# Antibody Fv variants against a head decoration protein

The target is a head decoration protein from Zooshikellaceae.

Target sequence: MNMEPRHFGEFILKEIDGFSRGERMVTGGLYPVGTVLGEITATKQLTALNPTADDGSKKAVAILMGITDARTDDQKAVVIEQLTTVRKADLEWPTGITDEQKETALNELKEKFIIAR

Starting Fv, numbered sequentially along each chain: VH: QVQLQQSGPRLVRPSQTLSLTCAISGDSITNPYSYWSWIRQSPSRGLEWLGRTQYFNGWTNKYAVSVESRITVNPDTSRNQFTLQLNSVTPEDTALYYCARSYHIYPRSGNFDYWGQGTLVTVSS VL: QSALTQPASVSGSPGQSITISCTGTSSDVGGGYYVHWYQQHPDKAPKVLLYEDSKRASGVSSRFSGSKSGNTASLTISGLQAEDQADYHCQSDDDSRNIVFGGGTKLTVL

A model of the two together, with the target as the first chain:
């Protein structure tokens, strides 16, 4: 029997109230809590990190706080954008991502003071 | 608007299986935001959460420890309903049974925003 | 017993204020999990009254308020009225993702 999906914000160890969270438009799929997100440069919308994309979404910028169903319609969602310590094991990565690509994404998140432990 | 309609027998003999159905209108049982629960109420124990089912790229179930060896919650997508099966019942399982929805929202837990009408199930010889 | 402790009964006179407590542990109420409150009139299903510690459900009077400190949440009813006579239940989550209810409180309006 599969484990239940993570609950809202379960990956967070510490955050700064009023600063860590933002609201962003999310597109392109059904995403679990903890999804590492990239930004599509042209639209500024967030989608699952895509390490091989040329649209900007290969650069990690945020982490999704709640289950978001953006398969049909784009959805406004709460994300961690900065100033947060997170549990590394609770992050959700795209299928087929390499350990090197994960480290690159974690360093990109660290530039926003999102620290994975 | 979401409505939950319960059905099932009201009298069950000891050692048999209690089986109840909750039909959903106004929402889909596969809505990834929704958790579908069974809750019972007795004068001695108050409200007691029994278990839930939820769809996110597949079904997951979670059961209260007190009943986990005897309980099954089964979704039925074709009928947009879910069932409770509680095996090997005793008179201590006599209670008013509810189905209820909780919605995955900003906080870590959601409240139960829609409840069925309730079914009083008596376990007696 | 349930994981959350409520007084079995509370009473008050019309116009007075009463408070119902809901005490858990550091693994539920005290662990950062929201507390929700339900009002239940006789022969009716529970109905959400307050959610996320203190937010009122649609149509709920401002006479109902909620708070939480440490391991204890509180429901306060001011300006008590006869229709407030009902059972009141609190609910939270715990660290194992279980749903936890209080034992319930019967409010009598004298």
């Amino acid at each position: 029997m599969n484990m239940e999906p993570r609950h809202f914000g379960e990956f967070i160890l510490k955050e700064i109230d009023g600063f860590s969270r933002g609201e962003r438009m999310v597109t392109g799929g059904l995403y679990p809590v903890g999804t590492v997100l990239g930004e599509i440069t042209a639209t500024k919308q967030l989608t699952a990190l895509n390490p091989t994309a040329d649209d900007g979404s290969k650069k990690a910028v945020a982490i999704l706080m709640g289950i978001t169903d953006a398969r049909t319609d784009d959805q406004k969602a709460v994300v961690i954008e900065q100033l947060t310590t997170v549990r590394k094991a609770d992050l959700e990565w795209p299928t087929g991502i390499t350990d090197e690509q994960k480290e690159t994404a974690l360093n990109e998140l660290k530039e926003k003071f999102i620290i994975a432990r | 608007q979401v409505q939950l309609q319960q059905s099932g027998p009201r009298l069950v003999r000891p050692s048999q299986t209690l089986s109840l159905t909750c039909a959903i209108s106004g929402d889909s049982i596969t809505n990834p935001y929704s958790y579908w629960s069974w809750i019972r109420q007795s004068p001695s124990r108050g409200l007691e959460w029994l278990g839930r089912t939820q769809y996110f790229n597949g079904w997951t179930n979670k059961y209260a420890v007190s009943v986990e060896s005897r309980i099954t919650v089964n979704p039925d997508t074709s009928r947009n309903q879910f069932t409770l099966q509680l095996n090997s019942v005793t008179p201590e399982d006599t209670a008013l049974y509810y189905c209820a929805r909780s919605y995955h929202i900003y906080p870590r837990s959601g409240n139960f925003d829609y409840w069925g009408q309730g079914t009083l199930v008596t376990v007696s010889s | 017993q349930s994981a959350l402790t409520q007084p079995a009964s509370v009473s008050g006179s019309p116009g007075q204020s009463i408070t119902i407590s809901c005490t858990g542990t550091s693994s539920d109420v005290g662990g950062g999990y929201y507390v929700h409150w339900y009002q239940q009139h006789p022969d009716k299903a529970p109905k959400v009254l307050l959610y996320e510690d203190s937010k009122r459900a649609s149509g709920v009077s401002s006479r109902f308020s909620g708070s939480k400190s440490g391991n204890t949440a509180s429901l306060t009813i001011s300006g008590l009225q006869a229709e407030d006579q009902a059972d009141y239940h609190c609910q939270s989550d715990d660290d194992s993702r279980n749903i936890v209810f209080g034992g319930g409180t019967k409010l009598t309006v004298l």

Structures and outcomes here are computed, so each verdict reflects predicted interface scores and no measured affinity.

## CDR-H2 and the surrounding loops

Problem 1. How does the starting design fare with VH Phe56 to Leu in CDR-H2 and VL Arg97 to Glu in CDR-L3?

Solution. The pair is predicted to impair binding, so the start remains the incumbent. VH Phe56 rests on target Pro5, Leu30, Tyr31, Pro32 and Ile67, while VL Arg97 forms a salt bridge with target Glu10. The variant cannot be placed reliably, but lost hydrophobic coverage and charge repulsion are plausible costs.

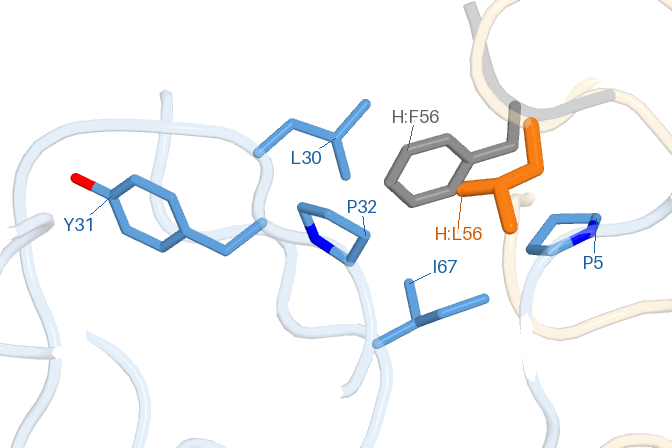
VH Phe56 (gray) to Leu (orange), with target Pro5, Leu30, Tyr31, Pro32 and Ile67 in blue. Throughout, dashed lines are the polar contacts of just the one model drawn; only those that persist from model to model count as bonds in the text.

Problem 2. What follows from VH Pro32 to Arg in CDR-H1 and VH Ile105 to Glu in CDR-H3?

Solution. The variant is inferior by the score. VH Pro32 lies against target Leu30 and Asp69, whereas VH Ile105 has no consistent partner. The new pose is uncertain, leaving the cause open.

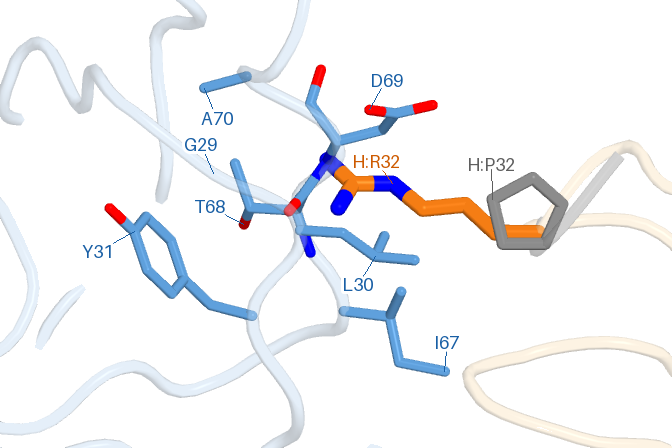
VH Pro32 to Arg, with target Leu30, Ile67 and Asp69.

Problem 3. What about VH Arg52 to Val in CDR-H2, with VH His104 to Glu and Arg108 to Thr in CDR-H3?

Solution. This set comes out ahead in the prediction and becomes the incumbent. VH Glu104 hydrogen-bonds to target His7, where the histidine had no stable contact, and VH Tyr35 now engages target Pro5, Arg6 and His7. These gains may outweigh losses that include the salt bridge from VH Arg52 to target Glu4. VH position 108 has no steady partner either way.

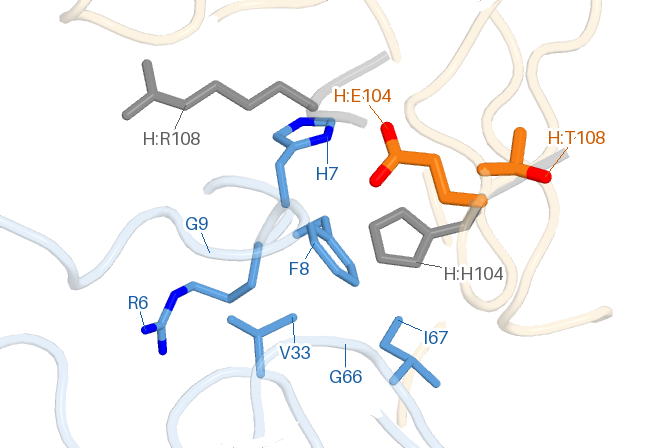
VH His104 to Glu and Arg108 to Thr, with target Arg6, His7 and Phe8.

Problem 4. How does CDR-H2 respond to VH Gln54 to Leu and Phe56 to Glu?

Solution. Binding is predicted to weaken greatly. VH Gln54 contacts target Pro5, and VH Phe56 covers the patch around target Leu30 and Ile67. No dependable pose emerges, but a carboxylate probably suits that nonpolar surface poorly.

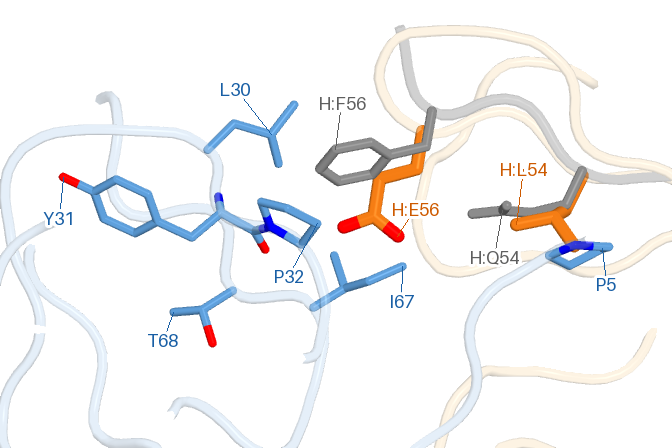
VH Gln54 to Leu and Phe56 to Glu, with target Pro5, Leu30 and Ile67.

## CDR-H1 and CDR-H3

Problem 5. What do VH Tyr33 to Phe and Glu104 to Asp do?

Solution. Together they are predicted to be very harmful, with no clear pose. Phenylalanine lacks the hydroxyl that may link VH Tyr33 to the backbone of target Asp69, and the shorter aspartate may not reach target His7.

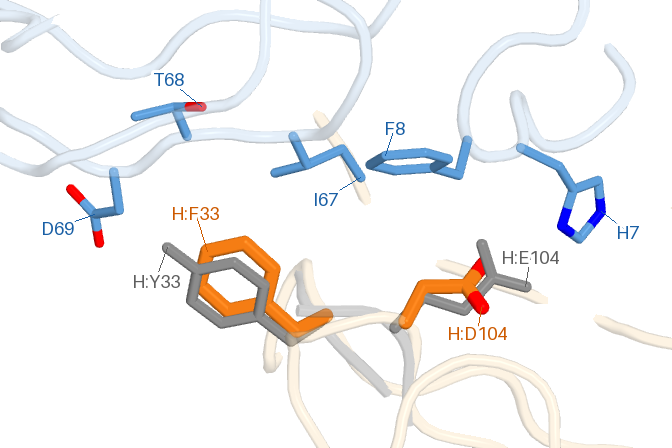
VH Tyr33 to Phe and Glu104 to Asp, with target His7, Ile67 and Asp69.

Problem 6. Where do VH Tyr33 to Asn and Tyr106 to Trp rank?

Solution. They fall far behind in the prediction. VH Tyr33 leans on target Ile67 and Asp69, while VH Tyr106 hydrogen-bonds to target Glu23 and lies against Ala77 and Val78. The new geometry is unresolved, but asparagine offers less packing surface, and tryptophan is bulkier and has no hydroxyl.

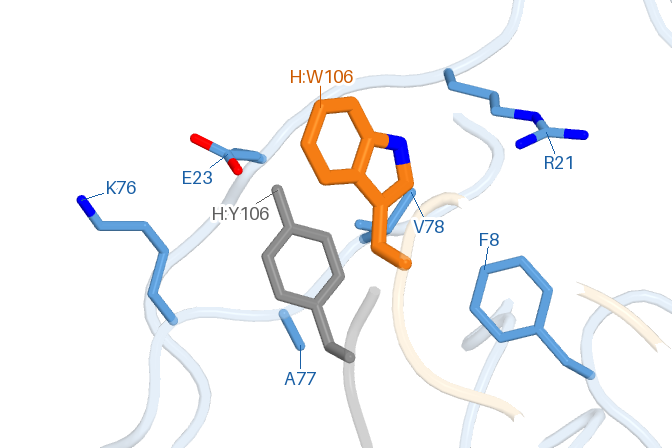
VH Tyr106 to Trp, with target Glu23, Ala77 and Val78.

Problem 7. What happens in CDR-H3 with VH Glu104 to Thr and Tyr106 to Leu?

Solution. The result is far inferior by the score and cannot be placed with confidence. Threonine may be too short to bond with target His7, and leucine's side chain cannot hydrogen-bond to target Glu23.

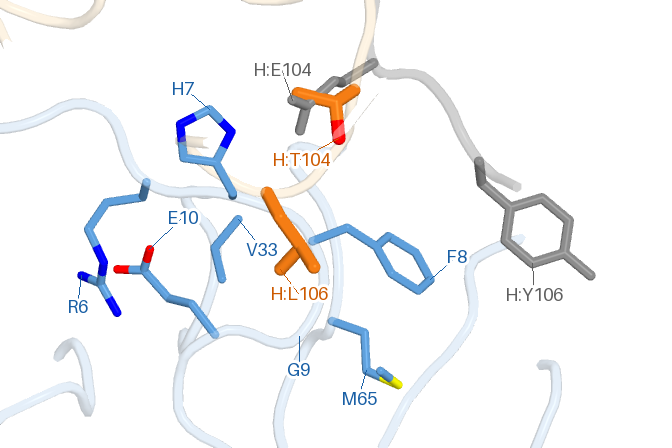
VH Glu104 to Thr and Tyr106 to Leu, with target His7 and Phe8.

Problem 8. How do VH Pro32 to Ile and Ser102 to Asp compare with the incumbent?

Solution. They are predicted to improve binding and are carried forward. VH Ile32 settles against target Ile67, which proline only grazed, suggesting a better hydrophobic fit. VH Asp102 brushes target His7, where serine had no regular contact. Elsewhere, VH Tyr106 gains target Lys76, and VH Asn61 loses its backbone bond to target Met3.

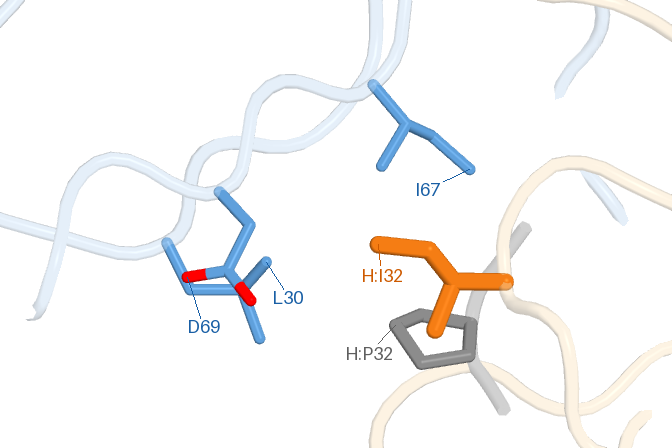
VH Pro32 to Ile, with target Leu30, Ile67 and Asp69.

Problem 9. What is the effect of VH Tyr33 to Ile and Tyr106 to Arg?

Solution. Predicted binding is severely impaired. The mutations remove the rings lying against target Ile67 and the Lys76 to Val78 strand. Arginine might also be repelled by that lysine, though no reliable pose confirms this.

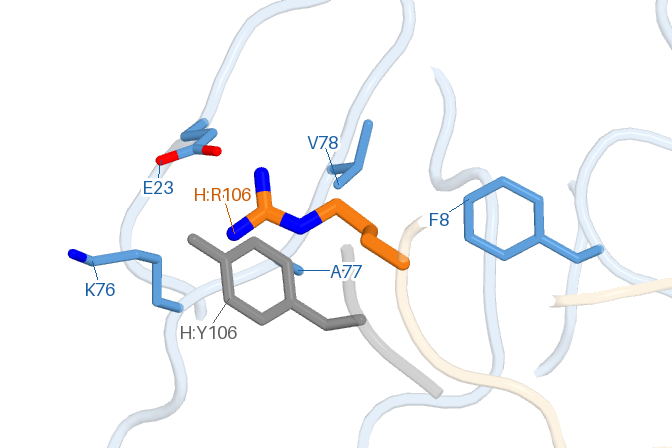
VH Tyr106 to Arg, with target Glu23, Lys76 and Val78.

## The VL loops and the VH face

Problem 10. How does CDR-L1 take VL Gly32 to Leu and Tyr34 to Thr?

Solution. The variant is superior by the score and becomes the incumbent. VL Leu32 nestles against target Ile12 and Leu13, which glycine hardly reached. That packing may offset the lost hydrogen bonds from VL Tyr34 to target Glu15 and Arg21. VH Asn61 also regains target Met3, and VL Arg97 picks up target His7 and the Phe8 backbone.

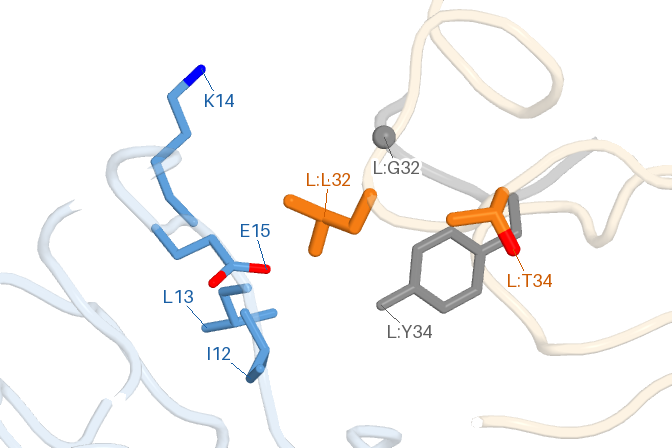
VL Gly32 to Leu and Tyr34 to Thr, with target Ile12, Leu13 and Glu15.

Problem 11. What comes of VH Gln54 to Ile and Phe56 to Tyr?

Solution. This round is predicted to weaken binding sharply, and its pose is uncertain. The added hydroxyl may fit badly among target Leu30, Pro32 and Ile67, or the branched isoleucine may crowd target Pro5.

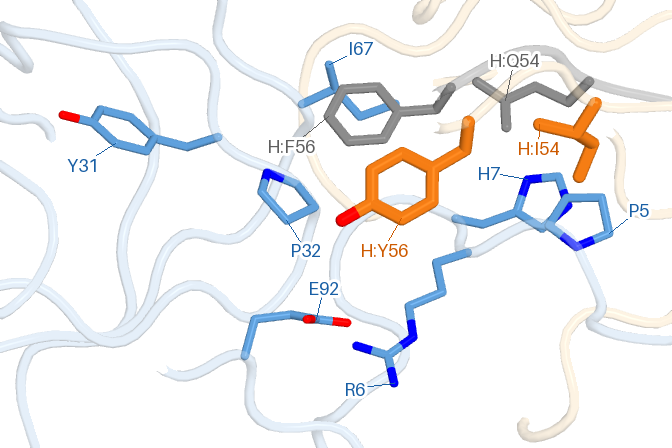
VH Gln54 to Ile and Phe56 to Tyr, with target Pro5, Pro32 and Ile67.

Problem 12. How do VL Tyr33 to Asp in CDR-L1 and VL Arg97 to Tyr fare?

Solution. They come out far behind in the prediction. VL Tyr97 still meets target His7 but lacks arginine's contacts with target Glu10 and the Phe8 backbone. VL Asp33 gives up tyrosine's faint contacts around target Glu10, and VH Tyr35 loses target His7. A more negative VL surface may be unwelcome near that glutamate.

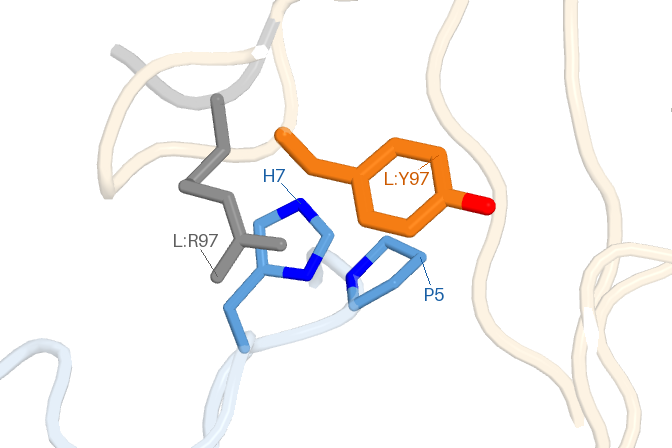
VL Arg97 to Tyr, with target Pro5 and His7.

Problem 13. What if VH Phe56 to Asp, VH Tyr106 to Arg and VL Tyr33 to Pro are combined?

Solution. The combination is predicted to be highly harmful and yields no trustworthy pose. Charges replace the rings covering target Ile67 and Val78, probably at a cost in packing, and proline may distort CDR-L1.

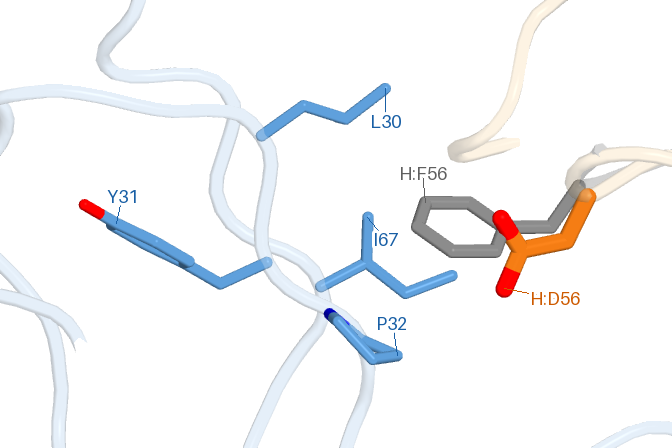
VH Phe56 to Asp, with target Leu30, Tyr31, Pro32 and Ile67.

## Around the target's N-terminal segment

Problem 14. What is the verdict on VH Glu104 to Tyr and VL Arg97 to Lys?

Solution. By the score, the pair is far inferior. VH Tyr104 spreads over target Arg6, His7, Phe8 and Ile67, and VL Lys97 forms a salt bridge with target Glu10. However, the old hydrogen bonds to target His7 and the Phe8 backbone disappear, and the pose shifts. The new contacts apparently do not compensate.

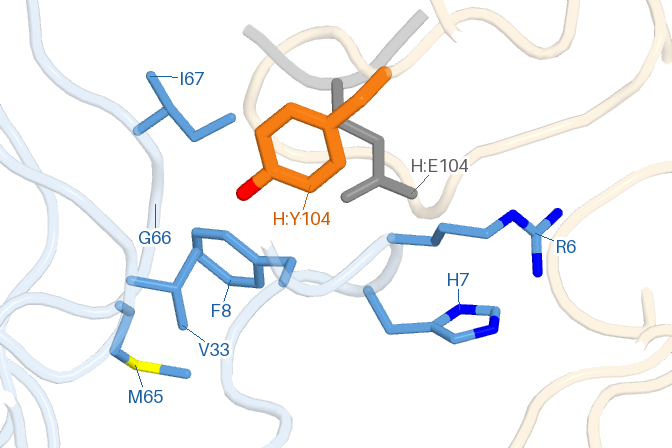
VH Glu104 to Tyr, with target Arg6, His7, Phe8 and Ile67.

Problem 15. How does the incumbent respond to VH Tyr35 to Asn in CDR-H1 and VH Glu104 to His?

Solution. Predicted binding weakens greatly, and the placement is unclear. Asparagine probably cannot span target Pro5 to His7 as tyrosine does, and histidine may not reproduce glutamate's bonds to target His7 and Phe8.

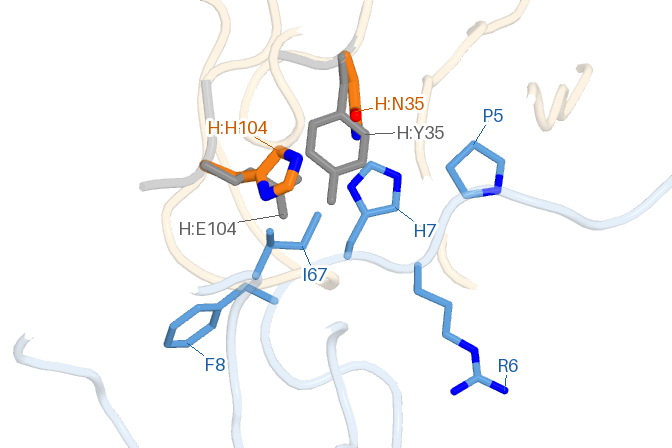
VH Tyr35 to Asn and Glu104 to His, with target Pro5, Arg6, His7 and Phe8.

Problem 16. What results from VH Thr60 to Val in CDR-H2 and VL Leu32 to Gly?

Solution. The variant trails far behind in the prediction. VH Val60 keeps threonine's contacts with target Met3, Glu4 and Pro5, whereas VL Gly32 loses target Ile12 and Leu13. VL Arg97 also trades target His7 and Phe8 for salt bridges with Glu10 and Asp90, close to the like-charged Arg87. The missing leucine is the likelier cause, though it is not tested alone.

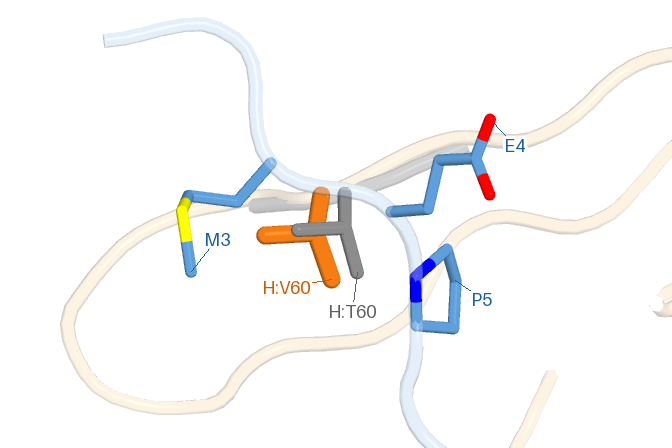
VH Thr60 to Val, with target Met3, Glu4 and Pro5.

Problem 17. What do VH Tyr33 to Arg and Tyr35 to Leu do in CDR-H1?

Solution. They are predicted to impair binding severely. The tyrosines cover target Ile67 and Pro5 to His7, and bond to the target backbone at Asp69 and Arg6. The variant has no credible pose, but the replacements probably cannot fill both roles.

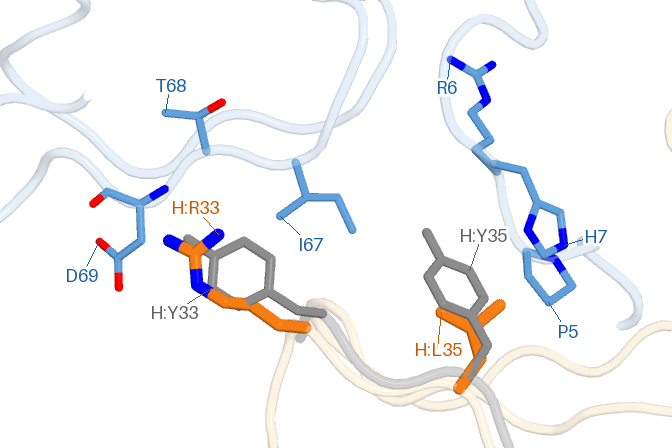
VH Tyr33 to Arg and Tyr35 to Leu, with target Pro5, Arg6, Ile67 and Asp69.

## The whole interface

The best design is the incumbent from round 10, which also carries the mutations of rounds 3 and 8. It is far superior to the start by the score, and its interface is predicted with moderate confidence.

Its sequence: VH: QVQLQQSGPRLVRPSQTLSLTCAISGDSITNIYSYWSWIRQSPSRGLEWLGVTQYFNGWTNKYAVSVESRITVNPDTSRNQFTLQLNSVTPEDTALYYCARDYEIYPTSGNFDYWGQGTLVTVSS VL: QSALTQPASVSGSPGQSITISCTGTSSDVGGLYTVHWYQQHPDKAPKVLLYEDSKRASGVSSRFSGSKSGNTASLTISGLQAEDQADYHCQSDDDSRNIVFGGGTKLTVL

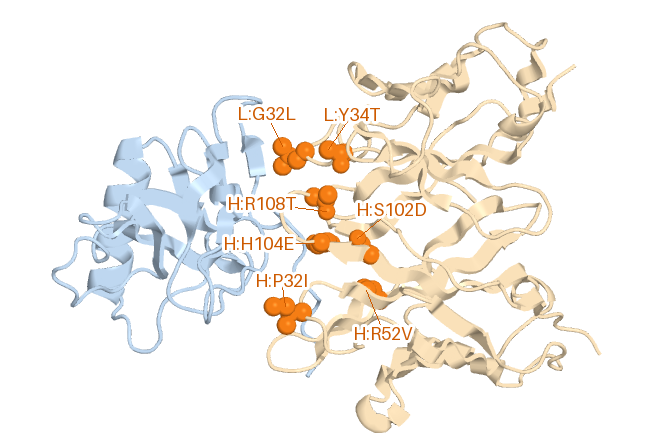
The final complex, with the target pale blue, the binder pale orange and side chains that differ from the start as orange spheres.

Every round combines mutations, so preferences at single positions are inferences. Along the target's N-terminal segment, the predictions favor side chains that both pack and hydrogen-bond: VH Tyr35, VH Glu104 and VL Arg97, supported by VH Gln54, Thr60 and Asn61. They favor hydrophobic VH Ile32 and Phe56 around target Ile67, and VL Leu32 against target Ile12 and Leu13. Tyrosines at VH 33 and 106 pair a ring with a hydrogen bond, to the target's Asp69 backbone and Glu23 respectively.

The predictions disfavor charge on the hydrophobic patches, replacing these VH tyrosines, and giving up the bonds to target His7 and Phe8 for extra bulk or salt bridges.